User: The target is the NRDE protein from Haloquadratum walsbyi.

Target sequence: MILIDVCTLTFAWRLFTDVPLVVAANRDESYDRPSDPPSVMDDTHHPAVLAPQDRRAGGTWMGYNAAGRFVGLTNRWASVSSHANADDDTTDDERRSRGQLVVDLLTERGPTNPKTAVENAVDRYTYNGFNLLIADVGWSDDRNPMAIMFEWDGTLQTTQIDPGVHVIVNVGMDDTHMNPEDTDRDAAAVTAQTENARRIRNQLSEHAHTAVTAGEWRSQAADTLRDHEFGVCVHNESQSFGTVSGSLITLHTDQKGSYYYADGPPCTTMFEHIEATLQSENDSPTV

Starting minibinder: HDLSDDELRADIEEIMRRLYDDARAVAAASGGRYDSDDLRAALDEIRAAADNSGMSLVDKIRLLRLVYFGLAQLEYRLRQEAENQ

Modelled complex:
């Protein structure tokens, strides 16, 4: 009931020759949880990162870095241990927020290989359930393009992402969704989210067949995510939560990224370009 | 925004350049199963057929995007095979 950190994360992977990754995502959150629009996090010890920031926890839910890595996370509605405080014998390095996991992966603090990095994180720390996309678009010669979905509910599942249109929601990805009985949510909510996700993927796959450019597909994805008929621009005043932002990200083969951000519900808020430059070749990720 | 014919032709040339790059990537991932010169020649034949068909510039771009998608899927499968070994 409480942990409504819902994101609908849609993306096109290797559909456009000059733009291997296009992301369109909504963030649903409590109206009481403030965040900052995307800004550059730059430190001489890691690749520069462009991401919004959760003011409460200091982490983020998505972004990309100067090495051409995208990371995006949604809550997974898995049944987890009842409360962090109950019978928790975890060591001093016990709990880590999922927002901090996203920052850890974007700053590449640890293994560069995405699968190894996530495996090490869930072995070392305790996280609430998540769905996580890592996509490397191959901005350096030693990094092949790859996109991997991770699902965590106490057991880590990994899925390599094939080229195409994909939709990640709280209950899973594409055609593989949780049964309502395995979630901590109402069966009707799980079923509705599953049906909405399928409809969104079908619509965005149809657009992928006719789009000439990645920008056209991105605009069509933004239109889909703001259209109330698809159920992902949410306004729940009685529970004080809803869609509070939208993000559009493109990562290009020429080592350029772009980020358009709506600081409010996409149905009523304009997307604005985030003016930022990441300098991958001058930044060393380690000393 | 509507693209001019000159812009569409420039896009087609850039797409072809990237298709050649992807053909080399497929050949490299294949362990010798695919030869990059053979893949390039096949791409040239597809381009020539599209040029000779009377197809619009927009439809040429859509066709070449489908070819790109096929190469990307092939590369994905080749890399999956390498990881399973």

Every structure and binding outcome here is computed, and none is measured.

The first candidate is R65W, in the binder's helix 3. R65 hydrogen-bonds to the target backbone at L15, A208 and A211 and rests against F16. Is the variant predicted to bind worse than the starting design?

Reply: Yes, far worse. The prediction finds no reliable placement for this binder. Arginine can donate hydrogen bonds in several directions, and tryptophan's rigid ring, with its lone NH, probably cannot tie those stretches of backbone together. The starting design remains the incumbent.

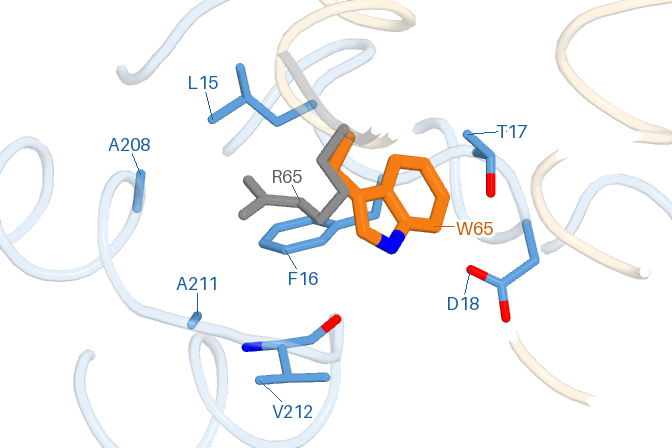
R65W overlaid on the earlier pose, with the old side chain gray, the new one orange, and target residues including L15, F16, A208 and A211 blue. These views use one predicted model apiece and draw its polar contacts as dashes; some don't hold up in repeat predictions, and the text doesn't count them.

User: Binder D11, in helix 1, has no consistent contact with the target. Weaker or stronger in the prediction: the binder with D11R?

Reply: Stronger. R11 forms a salt bridge with target D18, so the likely benefit is a long, positive side chain replacing a negative one near an acid. Elsewhere, binder F69 gains contact with target G164, and binder D22 loses its salt bridge to target R14. D11R is carried forward.

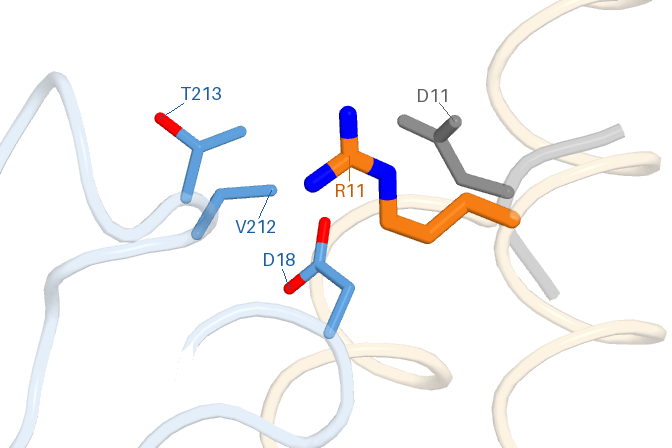
D11R beside target D18, V212 and T213.

User: Binder Y68, in helix 3, lies across target R14, L15, F16 and T17. Tell me whether Y68L leaves predicted binding better or worse than the incumbent's.

Reply: Much worse. No convincing bound arrangement emerges. Leucine is hydrophobic, but it is shorter and branched, and it probably cannot cover this target loop as tyrosine's flat ring does. Y68 stays.

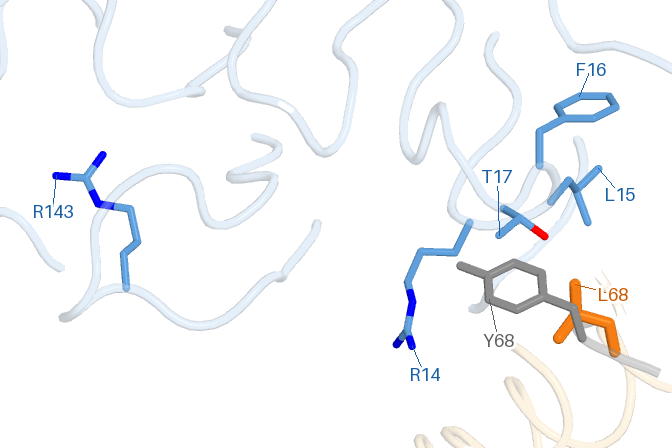
Y68L with target R14, L15, F16 and T17.

User: Binder V58, in helix 3, only grazes target V212. Should I prioritize V58W when choosing which binders to make?

Reply: No, deprioritize it; predicted binding falls sharply. The binder's position becomes uncertain, leaving no new contacts to interpret. A light contact need not mean spare room, and tryptophan may simply be too bulky here. The incumbent keeps V58.

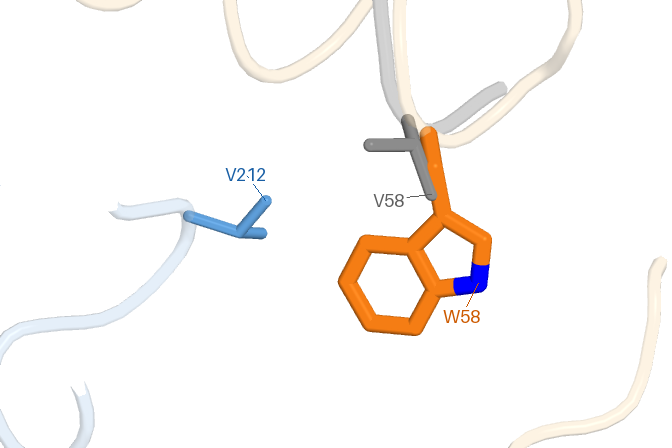
V58W next to target V212.

User: Y68Q puts glutamine in place of the binder tyrosine that covers target R14 through T17. Claim: this candidate and the incumbent are predicted to bind about equally. True or false?

Reply: False; the candidate is predicted to bind far worse, and it has no dependable docking position. Glutamine offers hydrogen bonds but no aromatic face. Together with leucine, it suggests that neither polarity nor hydrophobicity alone replaces tyrosine's shape. The change is dropped.

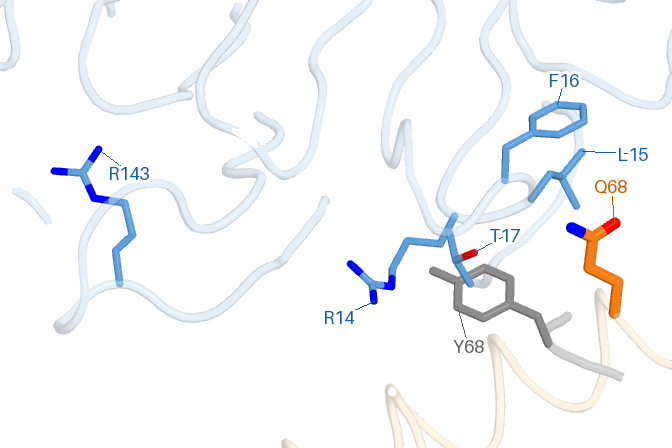
Y68Q alongside target R14 through T17.

User: Y68W sets a different aromatic residue at that same binder position, facing target R14 through T17. Quick sanity check: predicted gain, loss, or wash?

Reply: A large loss. The modelled complex is too uncertain to read contacts from. Aromatic character alone seems insufficient, perhaps because the wider double ring fits this loop less well than tyrosine. The incumbent still carries only D11R.

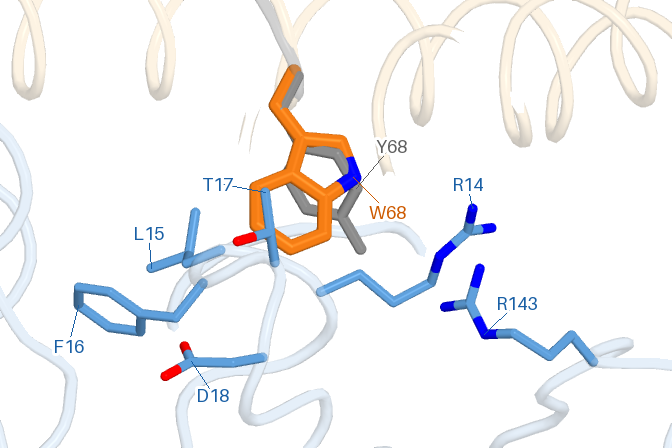
Y68W overlaid on the earlier pose, with target R14 through D18 and R143.

User: Binder Q80, near the end of helix 3, brushes target Q160. Is the Q80Y variant predicted to be worse at binding than the incumbent?

Reply: No, they're comparable. Y80 sits more fully against target Q160, but that brings no clear predicted benefit. Covering a polar side chain at the edge of the site may be worth little. The incumbent keeps Q80.

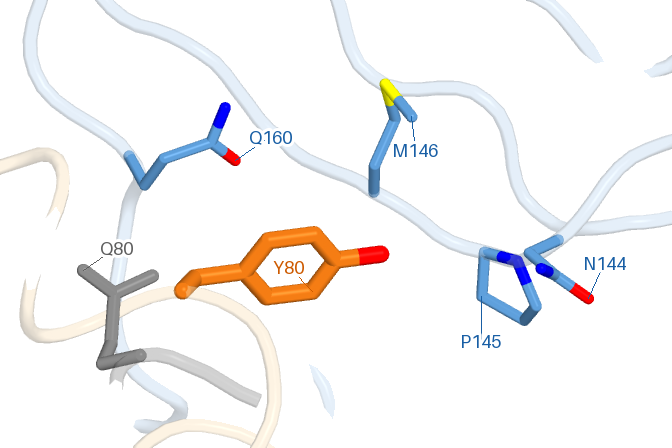
Q80Y with target N144, P145, M146 and Q160.

User: Now R65W is applied with D11R present. Binder R65 still hydrogen-bonds to the backbone of target L15, A208 and A211 and leans on F16. Is predicted binding weaker or stronger?

Reply: Weaker. The binder adopts a different pose, with W65 against target N144 and P145. Those contacts apparently do not repay the loss of arginine's backbone hydrogen bonds, which may help set where the binder sits. R65 stays.

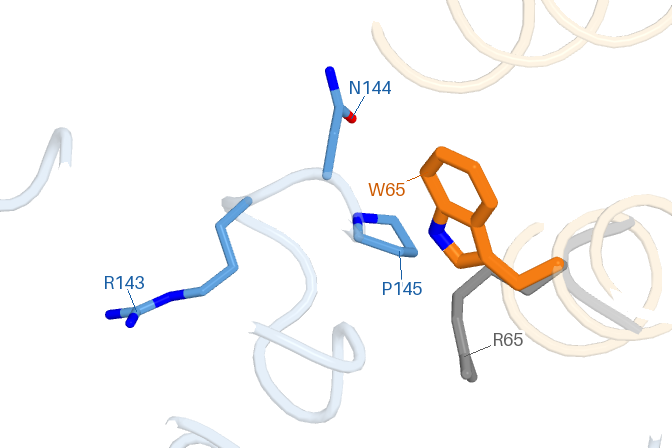
R65W near target R143, N144 and P145, with the old binder overlaid on the new pose.

User: Binder A72, in helix 3, nestles against target R14 and P163. Tell me whether A72S is expected to bind better or worse than the incumbent.

Reply: Neither; predicted binding looks about equal. S72 keeps the contact with target P163 but not R14, and binder F69 loses touch with target G164. Serine is probably small enough to fit, while its hydroxyl finds no target partner. The change is not adopted.

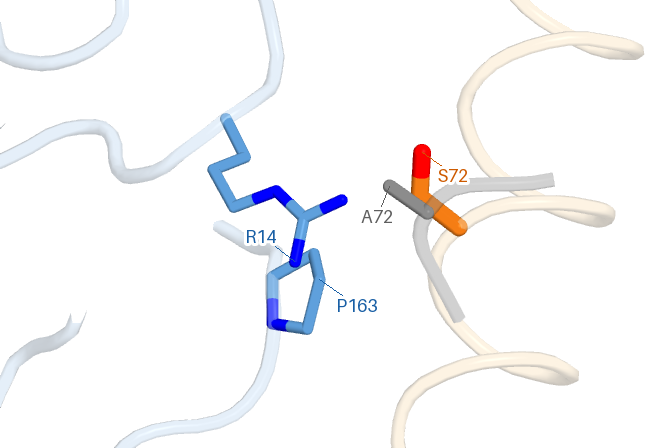
A72S beside target R14 and P163.

User: H1, in the loop at the binder's N-terminus, makes no lasting target contact. Should I prioritize H1S?

Reply: Yes, prioritize it; predicted binding rises. S1 lightly touches target V212 and E216, while binder F69 loses its contact with target G164. A small polar residue may let the terminus settle closer, though such faint contacts do not really explain the gain. H1S joins D11R in the incumbent.

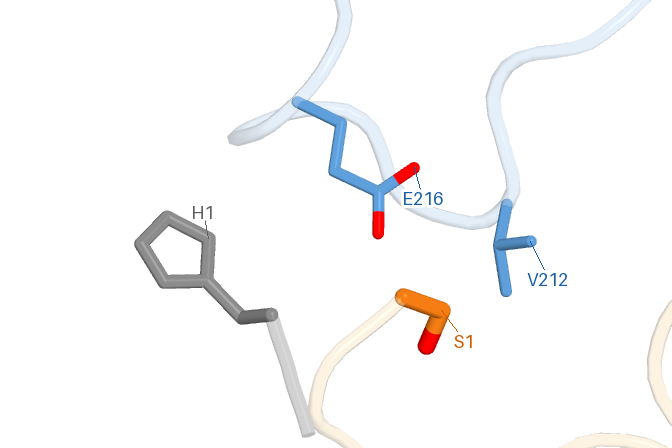
H1S with target V212 and E216.

User: R65P replaces the binder arginine that contacts target F16 and bonds to the backbone of L15, A208 and A211. Claim: this candidate and the incumbent bind about equally in the prediction. True or false?

Reply: False; it is predicted to bind much worse, with no trustworthy placement on the target. Like tryptophan, proline cannot reproduce arginine's hydrogen bonds. It also lacks a backbone NH and may distort helix 3. The incumbent is unchanged.

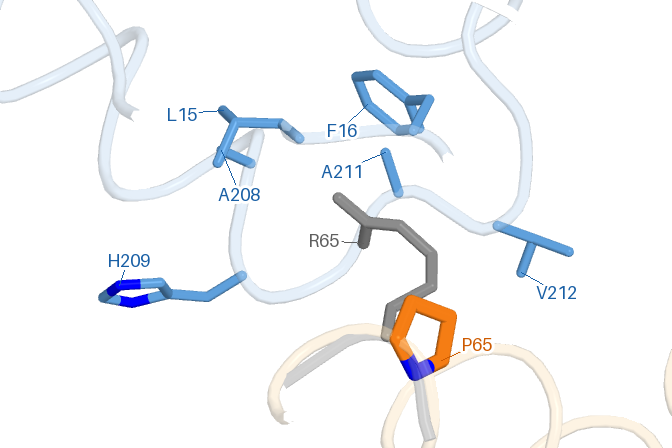
R65P overlaid on the earlier pose, with target residues including L15, F16, A208 and A211.

User: Binder D22, in helix 1, now only skims target R14. Quick check on D22I: computed gain, loss, or wash?

Reply: Gain. I22 also only skims R14. Binder F69 regains target G164, and binder Y68 loses contact with target L15. The contacts offer no clear explanation. With its salt bridge already gone, aspartate may contribute little, and isoleucine may suit the helix better. D22I is carried forward with H1S and D11R.

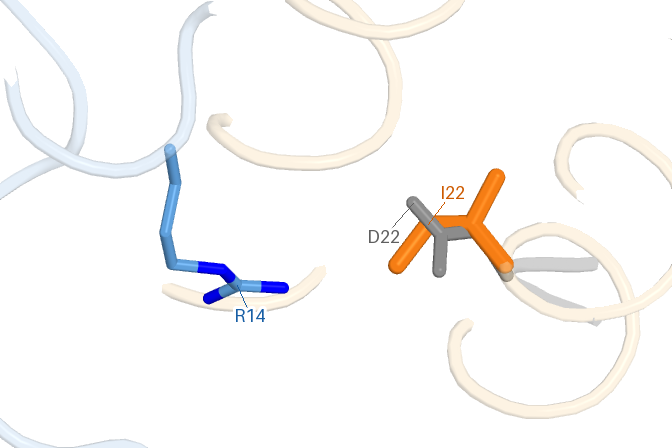
D22I next to target R14.

User: Binder E75, in helix 3, forms a salt bridge with target R14. Is the E75Y variant predicted to bind worse than the incumbent?

Reply: Yes, far worse. The salt bridge disappears, Y75 just reaches target T17, and the pose shifts. Binder R11 gains a salt bridge with target E216, and binder E14 and I15 meet target V212, while binder R18 lets go of target T17 and T253. The charge pair probably helps hold the binder in register, which neutral tyrosine cannot do in the same way. E75 stays.

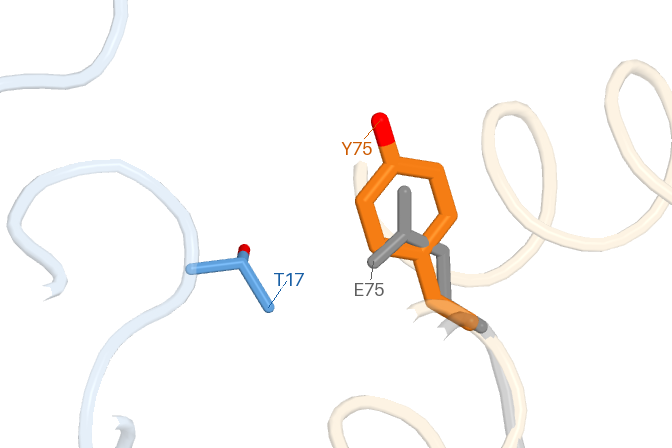
E75Y near target T17, with the old binder overlaid on the new pose.

User: Binder Q73, in helix 3, rests on target P163. Weaker or stronger, as modelled: the binder with Q73H?

Reply: Much weaker. H73 contacts target D162 and hydrogen-bonds to it, but no longer rests on P163. Binder F69 also loses target G164, and binder A72 loses target R14. The stiffer ring may disturb the surrounding fit, although these differences hardly account for so large a drop. Q73 stays.

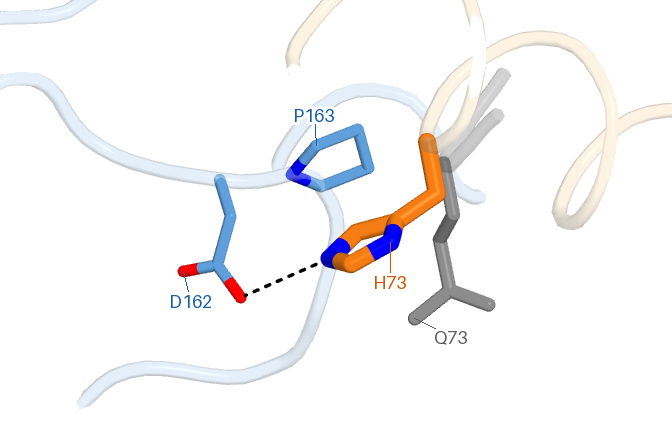
Q73H beside target D162 and P163.

User: Binder R18, in helix 1, lies against target T17 and T253 and hydrogen-bonds to T253. Tell me whether R18G leaves predicted binding better or worse than the incumbent's.

Reply: Better. G18 itself scarcely reaches target T17, but binder E14 now hydrogen-bonds to target T17 and the backbone of target D18, and binder R11 to the backbone of target V212. Binder F69 and A72 lose their contacts with target G164 and R14, respectively. Removing the long side chain plausibly lets its neighbors on helix 1 approach the target. R18G enters the incumbent.

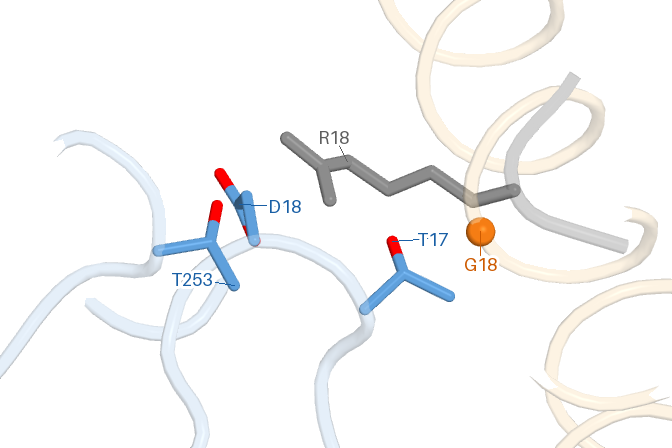
R18G with target T17, D18 and T253.

User: In this incumbent, binder Y68 sits against target L15 and T17. Should I prioritize Y68W on this background?

Reply: No, deprioritize it; predicted binding falls. W68 spreads across target R14, L15, F16 and T17, and binder F69 regains target G164. However, the hydrogen bonds that binder R11 and E14 acquire with R18G disappear. The larger ring probably gains its contacts at the expense of the surrounding fit. Y68 stays.

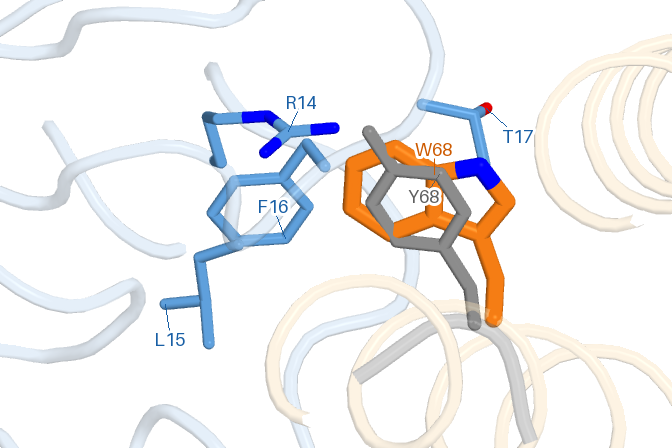
Y68W against target R14, L15, F16 and T17.

User: Which design comes out best overall?

Reply: The incumbent carrying H1S, D11R, R18G and D22I, which is predicted to bind far better than the start and has a confidently modelled interface.

Its sequence: SDLSDDELRARIEEIMRGLYDIARAVAAASGGRYDSDDLRAALDEIRAAADNSGMSLVDKIRLLRLVYFGLAQLEYRLRQEAENQ

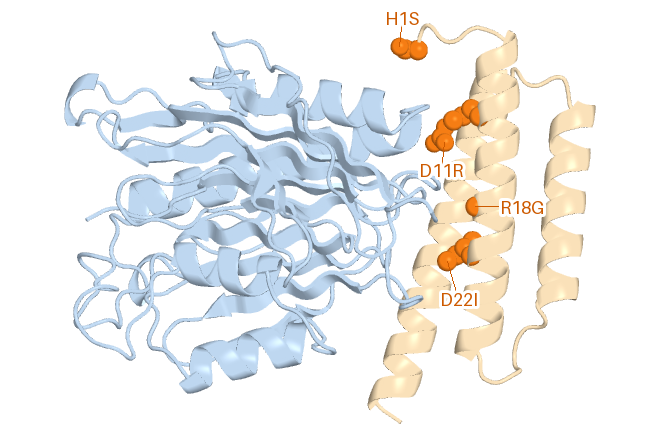
The whole final complex, with the target pale blue, the binder pale orange, and side chains that differ from the start as orange spheres.

User: What does this target want from a binder?

Reply: The predictions favor helix 3 as the core of an interface made mostly with target loops. On the binder, they favor arginine at 65 for backbone hydrogen bonds, tyrosine at 68 against target L15 and T17, glutamine at 73 beside target D162 and P163, and an acid at 75 to pair with target R14. Compact side chains suit 58, by target V212, and 72, where alanine and serine are comparable. Binder I61, R62, F69, Y76 and R79 also make contact, though no candidate tests them.

Around that core, the predictions favor a positive residue at 11 facing target D18, serine at 1, glycine at 18 and isoleucine at 22. They disfavor tryptophan at 58, 65 or 68, proline at 65, leucine or glutamine at 68, histidine at 73 and tyrosine at 75. Overall, they favor preserving the fit of helix 3 and tuning helix 1 and the N-terminus over adding bulk for more contact.